The target was a nuclear transport factor 2 family protein from Marinilabiliaceae, or possibly one domain of it. The site spanned several helices, with both greasy and charged side chains, and a short strand near the N-terminus. The binder was a nanobody, numbered here sequentially along its chain.

Target sequence: MMPQLNSNALREACGRDELIRKAAAQIIKDFAEFGFEVSFSGNVEGFYDEVFKQMKVHIVQIMGEHYSQFLNFLYRIDVTEGQVSVYQSEMGDASYEDALTELIIHREMKKVMIREYFKSQGPSQENDWTEISE

Starting nanobody: QVQLVESGGGLVQAGGSLRLSCAASGSIIFILSMGWYRQAPGKQRELVAAITDGGFTNYADSVKGRFTISRDNAKNTVYLQMNSLKPGDTAVYYCNLFLFRSGRLYDYWGQGTQVTVSS

A model of the two together, with the target as the first chain:
Amino acid sequence: MMPQLNSNALREACGRDELIRKAAAQIIKDFAEFGFEVSFSGNVEGFYDEVFKQMKVHIVQIMGEHYSQFLNFLYRIDVTEGQVSVYQSEMGDASYEDALTELIIHREMKKVMIREYFKSQGPSQENDWTEISE
Amino acid sequence: QVQLVESGGGLVQAGGSLRLSCAASGSIIFILSMGWYRQAPGKQRELVAAITDGGFTNYADSVKGRFTISRDNAKNTVYLQMNSLKPGDTAVYYCNLFLFRSGRLYDYWGQGTQVTVSS
């Protein structure tokens, strides 16, 4: 018999609240560079509803009103339309805007993870943050 | 959604080597990192090693220099090469997939494989 683990093979990660809070902070910072205001209460339970909704409002607005700025935005965050399409399909045919928002959050989460959770460990490669953010 | 195939493990004499592997398929775009944890009887599960698709690694202090985690991104497979094994490495080793989806962080665990290191 396997040792007592949480009985579900896929389960919500324990003790990762700090990662979510740092991801929200990174999103706020990065969106501010484009003039987009995003705020977060600090309530991890509400992260998705609070942050996702605000990000999506900005994305929808720039897509509809300033398309050349939108293309520049995608370029600066290194996101291709093909990548968004893959995310969209995997999310069960979510809208383009939902998929893009989720992809951006995932990238911000990965960025924080590398900076905060791996930085104190012995590297198998050089500590080159530019490789991760690309 | 996510599927994994976990292999490796077994009985080996101290000083010996083993190689574990874990292949992920399905909805893998949500995976942030892959790696290995272990749990010995009466102890808490602990990180052994983790790796990202960009090649950044995280090792427990107790295994540095002896264990090497590597990843074949084309196959979404992670390997743990365990060299210079000691009796203290005896544990059940679990493949771990660390994921972010729809605002939540998830762990996905393999069923585990026993590694036993004899004197």

All structures and all gains or losses in binding were computed, and none was checked by experiment.

## Trial 1: CDR1 and CDR2

S27A, L32N and G55V together scored far below the starting design. Binder Ser27 had hydrogen-bonded to target Glu90, while binder Leu32 lay against target His106, Met109, Lys110 and Met113. Alanine cannot make that bond, and polar asparagine probably suited the methionines poorly. The variant had no reliable pose, so its contacts could not be read.

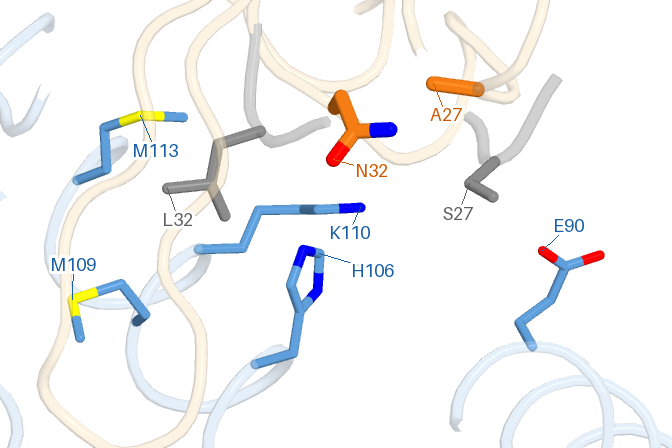
L32N and S27A laid onto the earlier pose near target Glu90, His106, Met109 and Met113, with old side chains gray, new ones orange and target residues blue. These views use one predicted model apiece and draw its polar contacts as dashes; the text goes by what most predictions agree on, which may be fewer bonds.

## Trial 2: positions 32 and 52

L32N with T52V was far inferior to the start by the score, again without a dependable pose. Binder Thr52 had rested on target Phe118, and valine kept its shape while removing the hydroxyl. The repeated loss of leucine from the methionine patch was the likelier cause, although L32N was never tested alone.

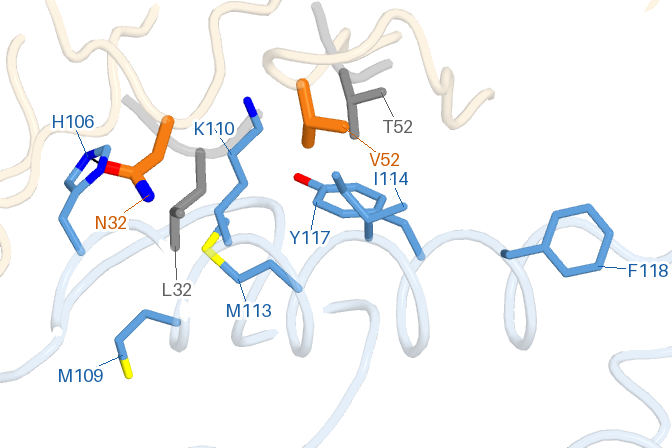
L32N and T52V, with target Met109, Met113, Ile114 and Phe118.

## Trial 3: positions 52 and 106

The pair T52A and Y106G also scored far below the start. In the binder, Thr52 had touched target Phe118, and CDR3 Tyr106 had covered the target strand from Leu10 to Glu12. Both substitutions removed packing surface, and glycine may also have loosened the loop. No convincing complex emerged.

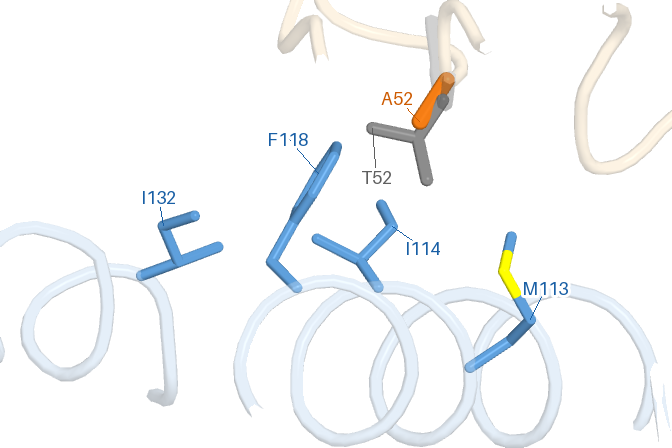
T52A, with target Met113, Ile114, Phe118 and Ile132.

## Trial 4: three phenylalanines

With F56R, F98L and F100Y, the design scored far below the start and could not be placed confidently. Binder Phe56 had contacted target Ile114, and Phe98 had met target Arg16, Leu19 and Met113. Binder Phe100 had sat among target Phe47, Ile105, His106 and Met109. Three largely hydrophobic contacts changed at once, so none could be singled out.

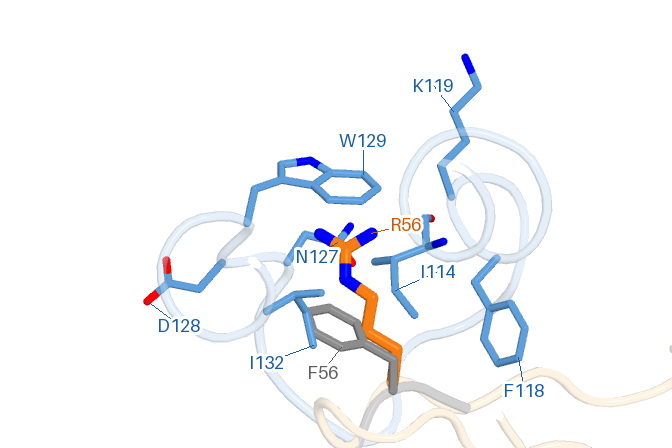
F56R laid onto the earlier pose, near target Ile114, Phe118 and Trp129.

## Trial 5: CDR2 and CDR3

G55T, T57L and S102I gave a design inferior to the start by the score. Binder positions 55 and 57 only grazed the target before and after. Binder Ile102, like the serine, touched target Tyr48 and bonded through its backbone to target Glu102. However, the pose shifted, and binder Leu105 lost target Ile20 and Met109, which may have outweighed new contacts from binder Ile31 and Tyr37.

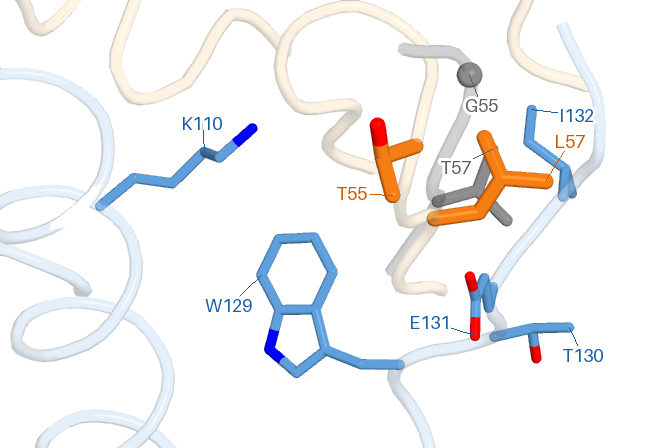
T57L and G55T near target Trp129, Glu131 and Ile132, with the old binder laid onto the new pose.

## Trial 6: positions 30, 53 and 106

By the score, F30Q, D53E and Y106I were far inferior to the start, and the pose became uncertain. Binder Phe30 had leaned on target Tyr87 and Glu90, Asp53 had formed a salt bridge with target Lys110, and binder Tyr106 had covered the target strand. Glutamate kept the charge, so losing two aromatic rings seemed the more plausible problem.

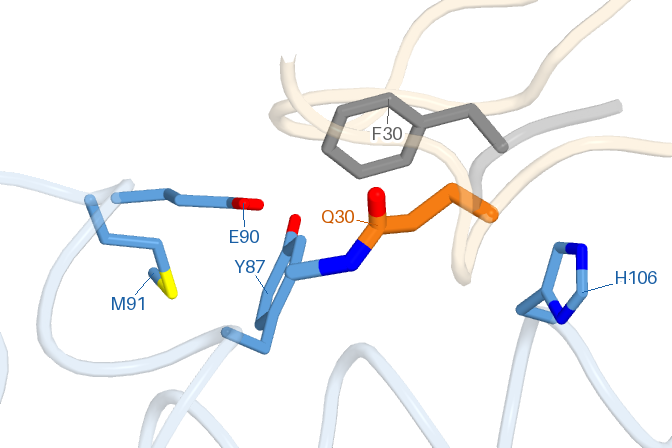
F30Q, with target Tyr87, Glu90, Met91 and His106.

## Trial 7: positions 58, 101 and 102

N58K, R101F and S102R scored above the start, and all three were carried forward. The pose shifted, and binder Lys58 lay against target Tyr117, whereas the asparagine had touched Phe118. Binder Arg101 had only brushed target Glu90 and Glu102, but phenylalanine packed against target Met2. Binder Arg102 kept the serine's contacts. The new hydrophobic contact may have helped, though the credit belonged to the set.

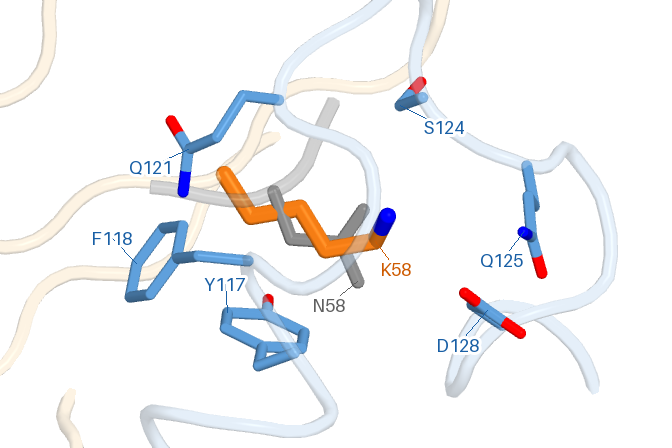
N58K, with target Tyr117, Phe118 and Gln121.

## Trial 8: positions 57, 102 and 105

T57S, R102Y and L105K scored far below the best design so far, now that of trial 7, and yielded no trustworthy pose. Binder Thr57 had been peripheral, and Arg102 had touched target Tyr48. Binder Leu105 had nestled among target Arg16, Leu19, Ile20 and Met109. Lysine would bring a positive charge into that greasy pocket beside an arginine, a likely penalty.

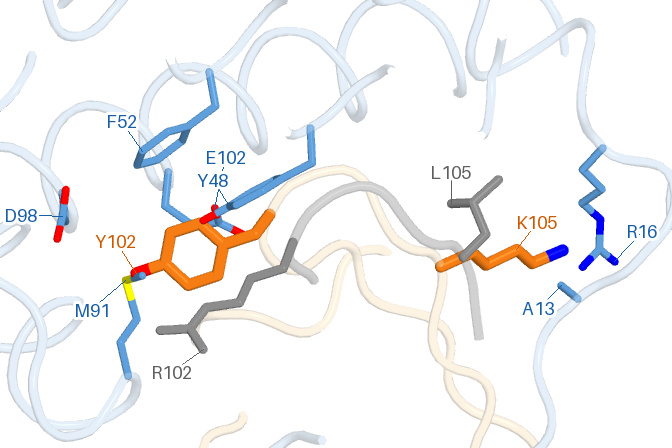
R102Y and L105K laid onto the earlier pose, near target Ala13, Arg16, Tyr48 and Glu102.

## Trial 9: positions 98 and 102

F98Y with R102K was inferior by the score to the best design so far. Binder Lys102 preserved the arginine's contacts. Binder Phe98 had reached target Arg16, Leu19, Met113 and Trp129, but tyrosine retained only Met113. Its hydroxyl may have fitted poorly there. As the pose shifted, binder Phe101 also traded target Met2 for Glu102, and binder Leu105 lost target Met109.

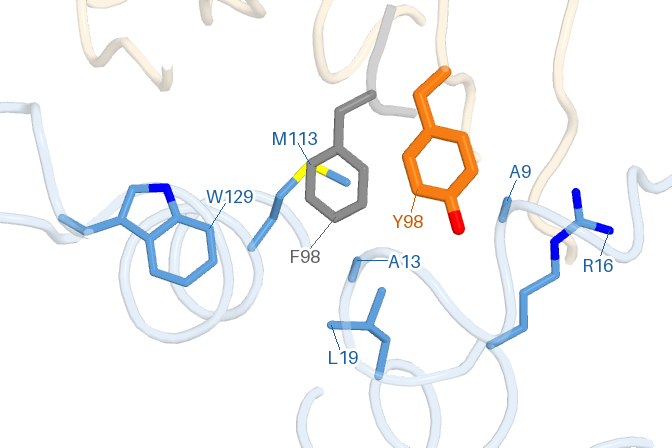
F98Y, with target Arg16, Leu19, Met113 and Trp129.

## Trial 10: positions 29, 56 and 104

The combination of I29L, F56Y and R104I scored below the best design so far. Binder Leu29 still met target Val86, Tyr87 and Glu90, and binder Tyr56 still met target Ile114 and Phe118. Binder Arg104 had paired with target Glu12, whereas isoleucine found no lasting partner. That lost salt bridge was the clearest local cost, although the shifted pose also took contacts from binder Phe30, Phe98 and Phe101.

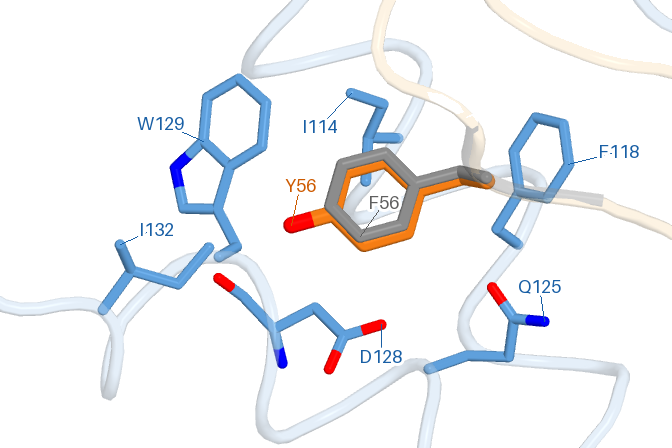
F56Y near target Ile114 and Phe118, with the old binder laid onto the new pose.

## Trial 11: positions 29 and 104

I29F and R104Y scored far below the best design so far. Binder Phe29 kept target Val86 and Tyr87 and added Gln83, Leu103 and a backbone bond to His106, but left Glu90. Its bulk may have displaced neighboring binder Phe30, which lost target Glu90 and Met91 as the pose shifted. Binder Tyr104 only skimmed target Glu45, and the salt bridge to Glu12 was again gone.

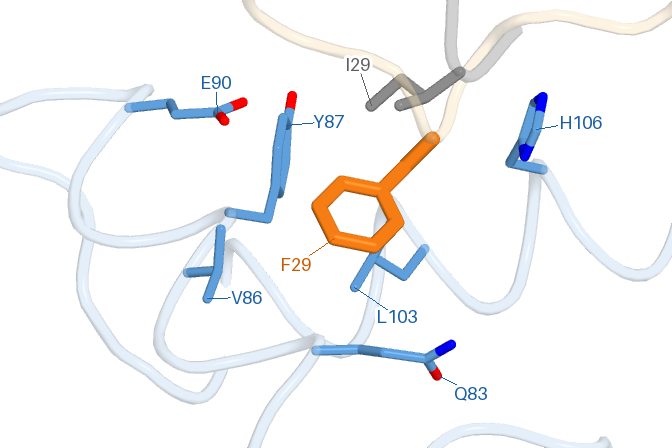
I29F, with target Gln83, Val86, Tyr87, Leu103 and His106.

## Trial 12: positions 58, 101 and 102

K58N, F101S and R102S proved far inferior by the score to the best design so far, with no credible pose. Binder Lys58, Phe101 and Arg102 had contacted target Tyr117, Met2 and Tyr48, respectively. Two substitutions restored starting residues, so this variant differed from the start only in having serine for arginine at 101. That suggested a small polar residue served this position poorly.

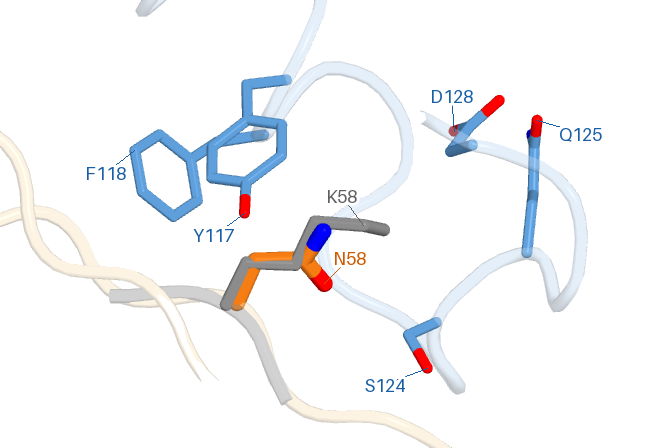
K58N laid onto the earlier pose, near target Tyr117 and Phe118.

## Trial 13: within CDR3

A variant with L99Q, F100Y and D107E scored far below the best design so far and lacked a reliable pose. Binder Leu99 had lightly touched target Met2 and Leu10, and Phe100 had lain between target Phe47 and the His106 helix. Binder Asp107 had paired backbone to backbone with target Arg11, which glutamate could also do in principle. The earlier contacts did not explain the result.

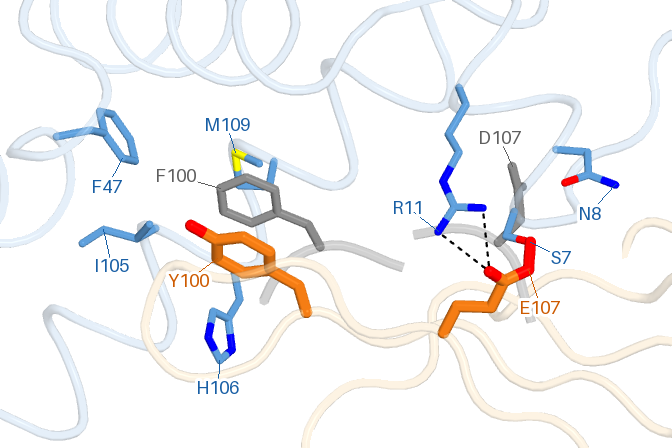
F100Y and D107E, with target Arg11, Phe47, Ile105, His106 and Met109.

## Trial 14: positions 32, 101 and 103

L32N, F101Y and G103E were far inferior by the score to the best design so far. As in both earlier L32N variants, the binder could not be placed with confidence. Besides losing leucine from the methionine patch, it gained a hydroxyl on the ring that had touched target Met2. Binder Gly103 had lain near target Ile20, Phe47 and Tyr48, probably an awkward setting for glutamate.

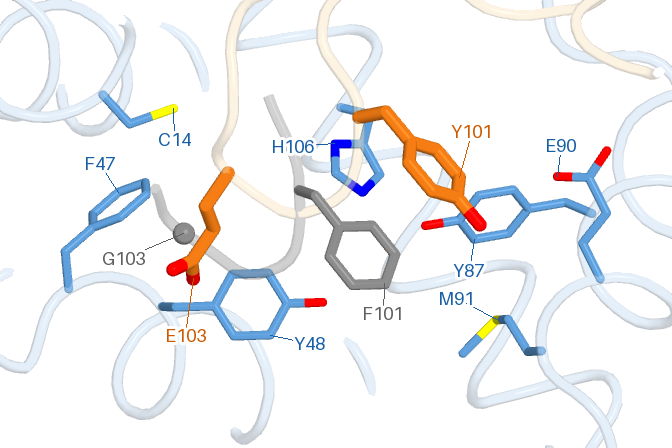
F101Y and G103E, with target Phe47, Tyr48, Tyr87 and Met91.

## Trial 15: positions 30, 33 and 98

Together, F30R, S33G and F98I scored far below the best design so far. Binder Arg30 packed against and hydrogen-bonded to target Tyr87 but lost Glu90 and Met91. Binder Gly33 gave up serine's faint touch on target Met113, and binder Ile98 kept only Met113, perhaps lacking the ring's reach. In the shifted pose, binder Arg104 lost its salt bridge, Leu105 lost its backbone bond to target Ala13, and binder Asp53 approached the like-charged target Glu131.

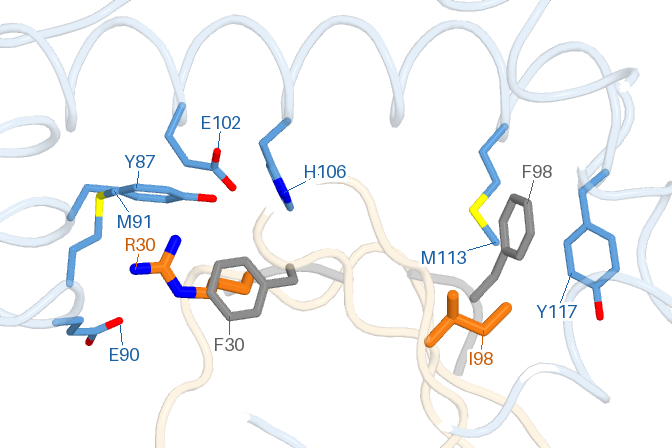
F30R and F98I, with target Tyr87, Glu90, Met91 and Met113.

## Trial 16: positions 31, 53 and 98

I31D, D53Y and F98D left the design far inferior by the score to the best design so far, and its pose was unresolved. Binder Ile31 had made little contact, but changing binder Asp53 removed the charge paired with target Lys110. Binder Asp98 put a carboxylate where a ring had met target Leu19 and Met113, probably a poor exchange even with target Arg16 nearby.

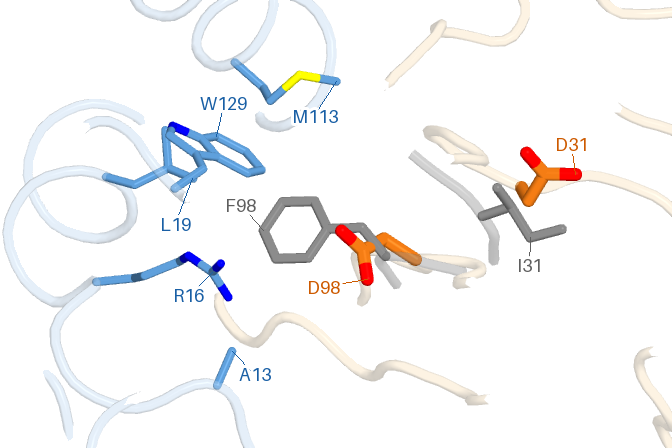
F98D and I31D laid onto the earlier pose, near target Arg16, Leu19, Met113 and Trp129.

## Trial 17: positions 100 and 101

F100Y with F101W scored above the best design so far, and both were kept. Binder Tyr100 left target Phe47, retained Ile105, His106 and Met109, and gained a hydrogen bond to target Glu102. The broader binder Trp101 covered target Met1, Met2, Pro3 and Met91, where phenylalanine had reached only Met2. These gains apparently outweighed the loss of binder Ser27's bond to target Glu90 as the pose shifted. F100Y had also appeared in trials 4 and 13, so its effect seemed to depend on the accompanying substitutions.

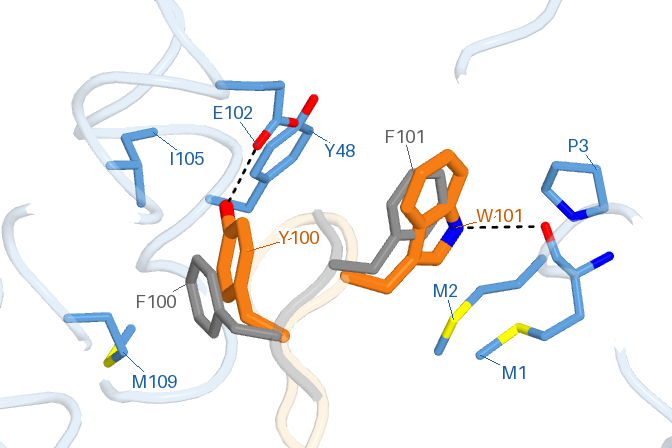
F100Y and F101W, with target Met1, Met2, Pro3, Glu102, Ile105 and Met109.

## Trial 18: positions 31, 33 and 56

I31T, S33I and F56R scored far below the trial 17 design, and the binder took a different pose. Binder Thr31 lost isoleucine's backbone bond to target His106, and binder position 33 moved from target Met113 to Tyr117. Binder Phe56 had lain against target Ile114, Phe118 and the loop from Ser120 to Pro123, whereas arginine only brushed Ser133 and Glu134. Losing that broad contact probably contributed.

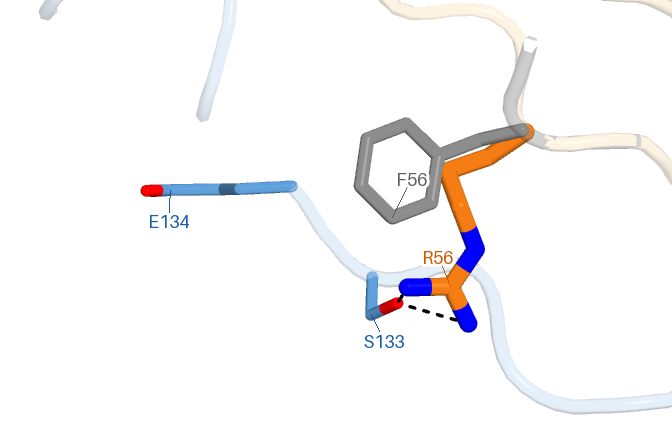
F56R near target Ser133 and Glu134, with the old binder laid onto the new pose.

## The resulting design

The overall best design came from trial 17 and carried N58K, F100Y, R101W and S102R relative to the start. It scored far above the start, and its predicted interface was confident.

Final nanobody: QVQLVESGGGLVQAGGSLRLSCAASGSIIFILSMGWYRQAPGKQRELVAAITDGGFTKYADSVKGRFTISRDNAKNTVYLQMNSLKPGDTAVYYCNLFLYWRGRLYDYWGQGTQVTVSS

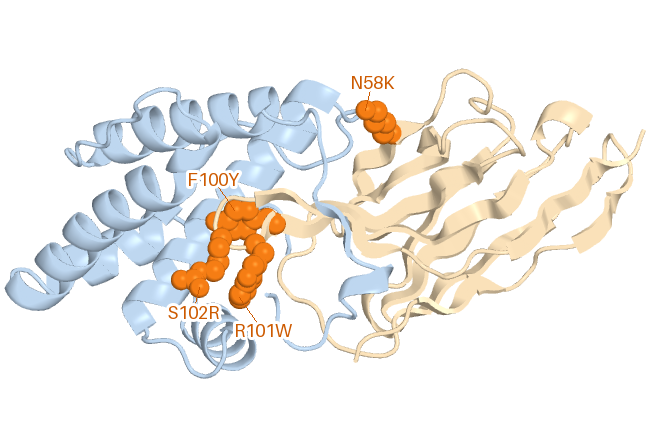
The whole final complex, with the target pale blue, the binder pale orange and side chains that differ from the start as orange spheres.

The substitutions came in groups, so most preferences were inferred. The predictions favored a hydrophobic core, with binder Leu32, Phe98 and Leu105 covering target Leu19, Ile20, Met109 and Met113. Around it they favored aromatic binder residues: Phe30 on target Tyr87, Phe56 on target Ile114 and Phe118, and Tyr106 along the target strand. At binder positions 100 and 101, they favored tyrosine bonding to target Glu102, paired with tryptophan against the target's N-terminus.

The favored polar contacts were salt bridges from binder Asp53 to target Lys110 and from binder Arg104 to target Glu12, plus backbone bonds from binder residues 105, 107 and 109 to target Ala13, Arg11 and Ala9. Binder position 102 kept its contact with target Tyr48 through several side chains. On these predictions, the changes to avoid were polar or charged residues in the hydrophobic core, loss of the aromatic rings and removal of either salt bridge.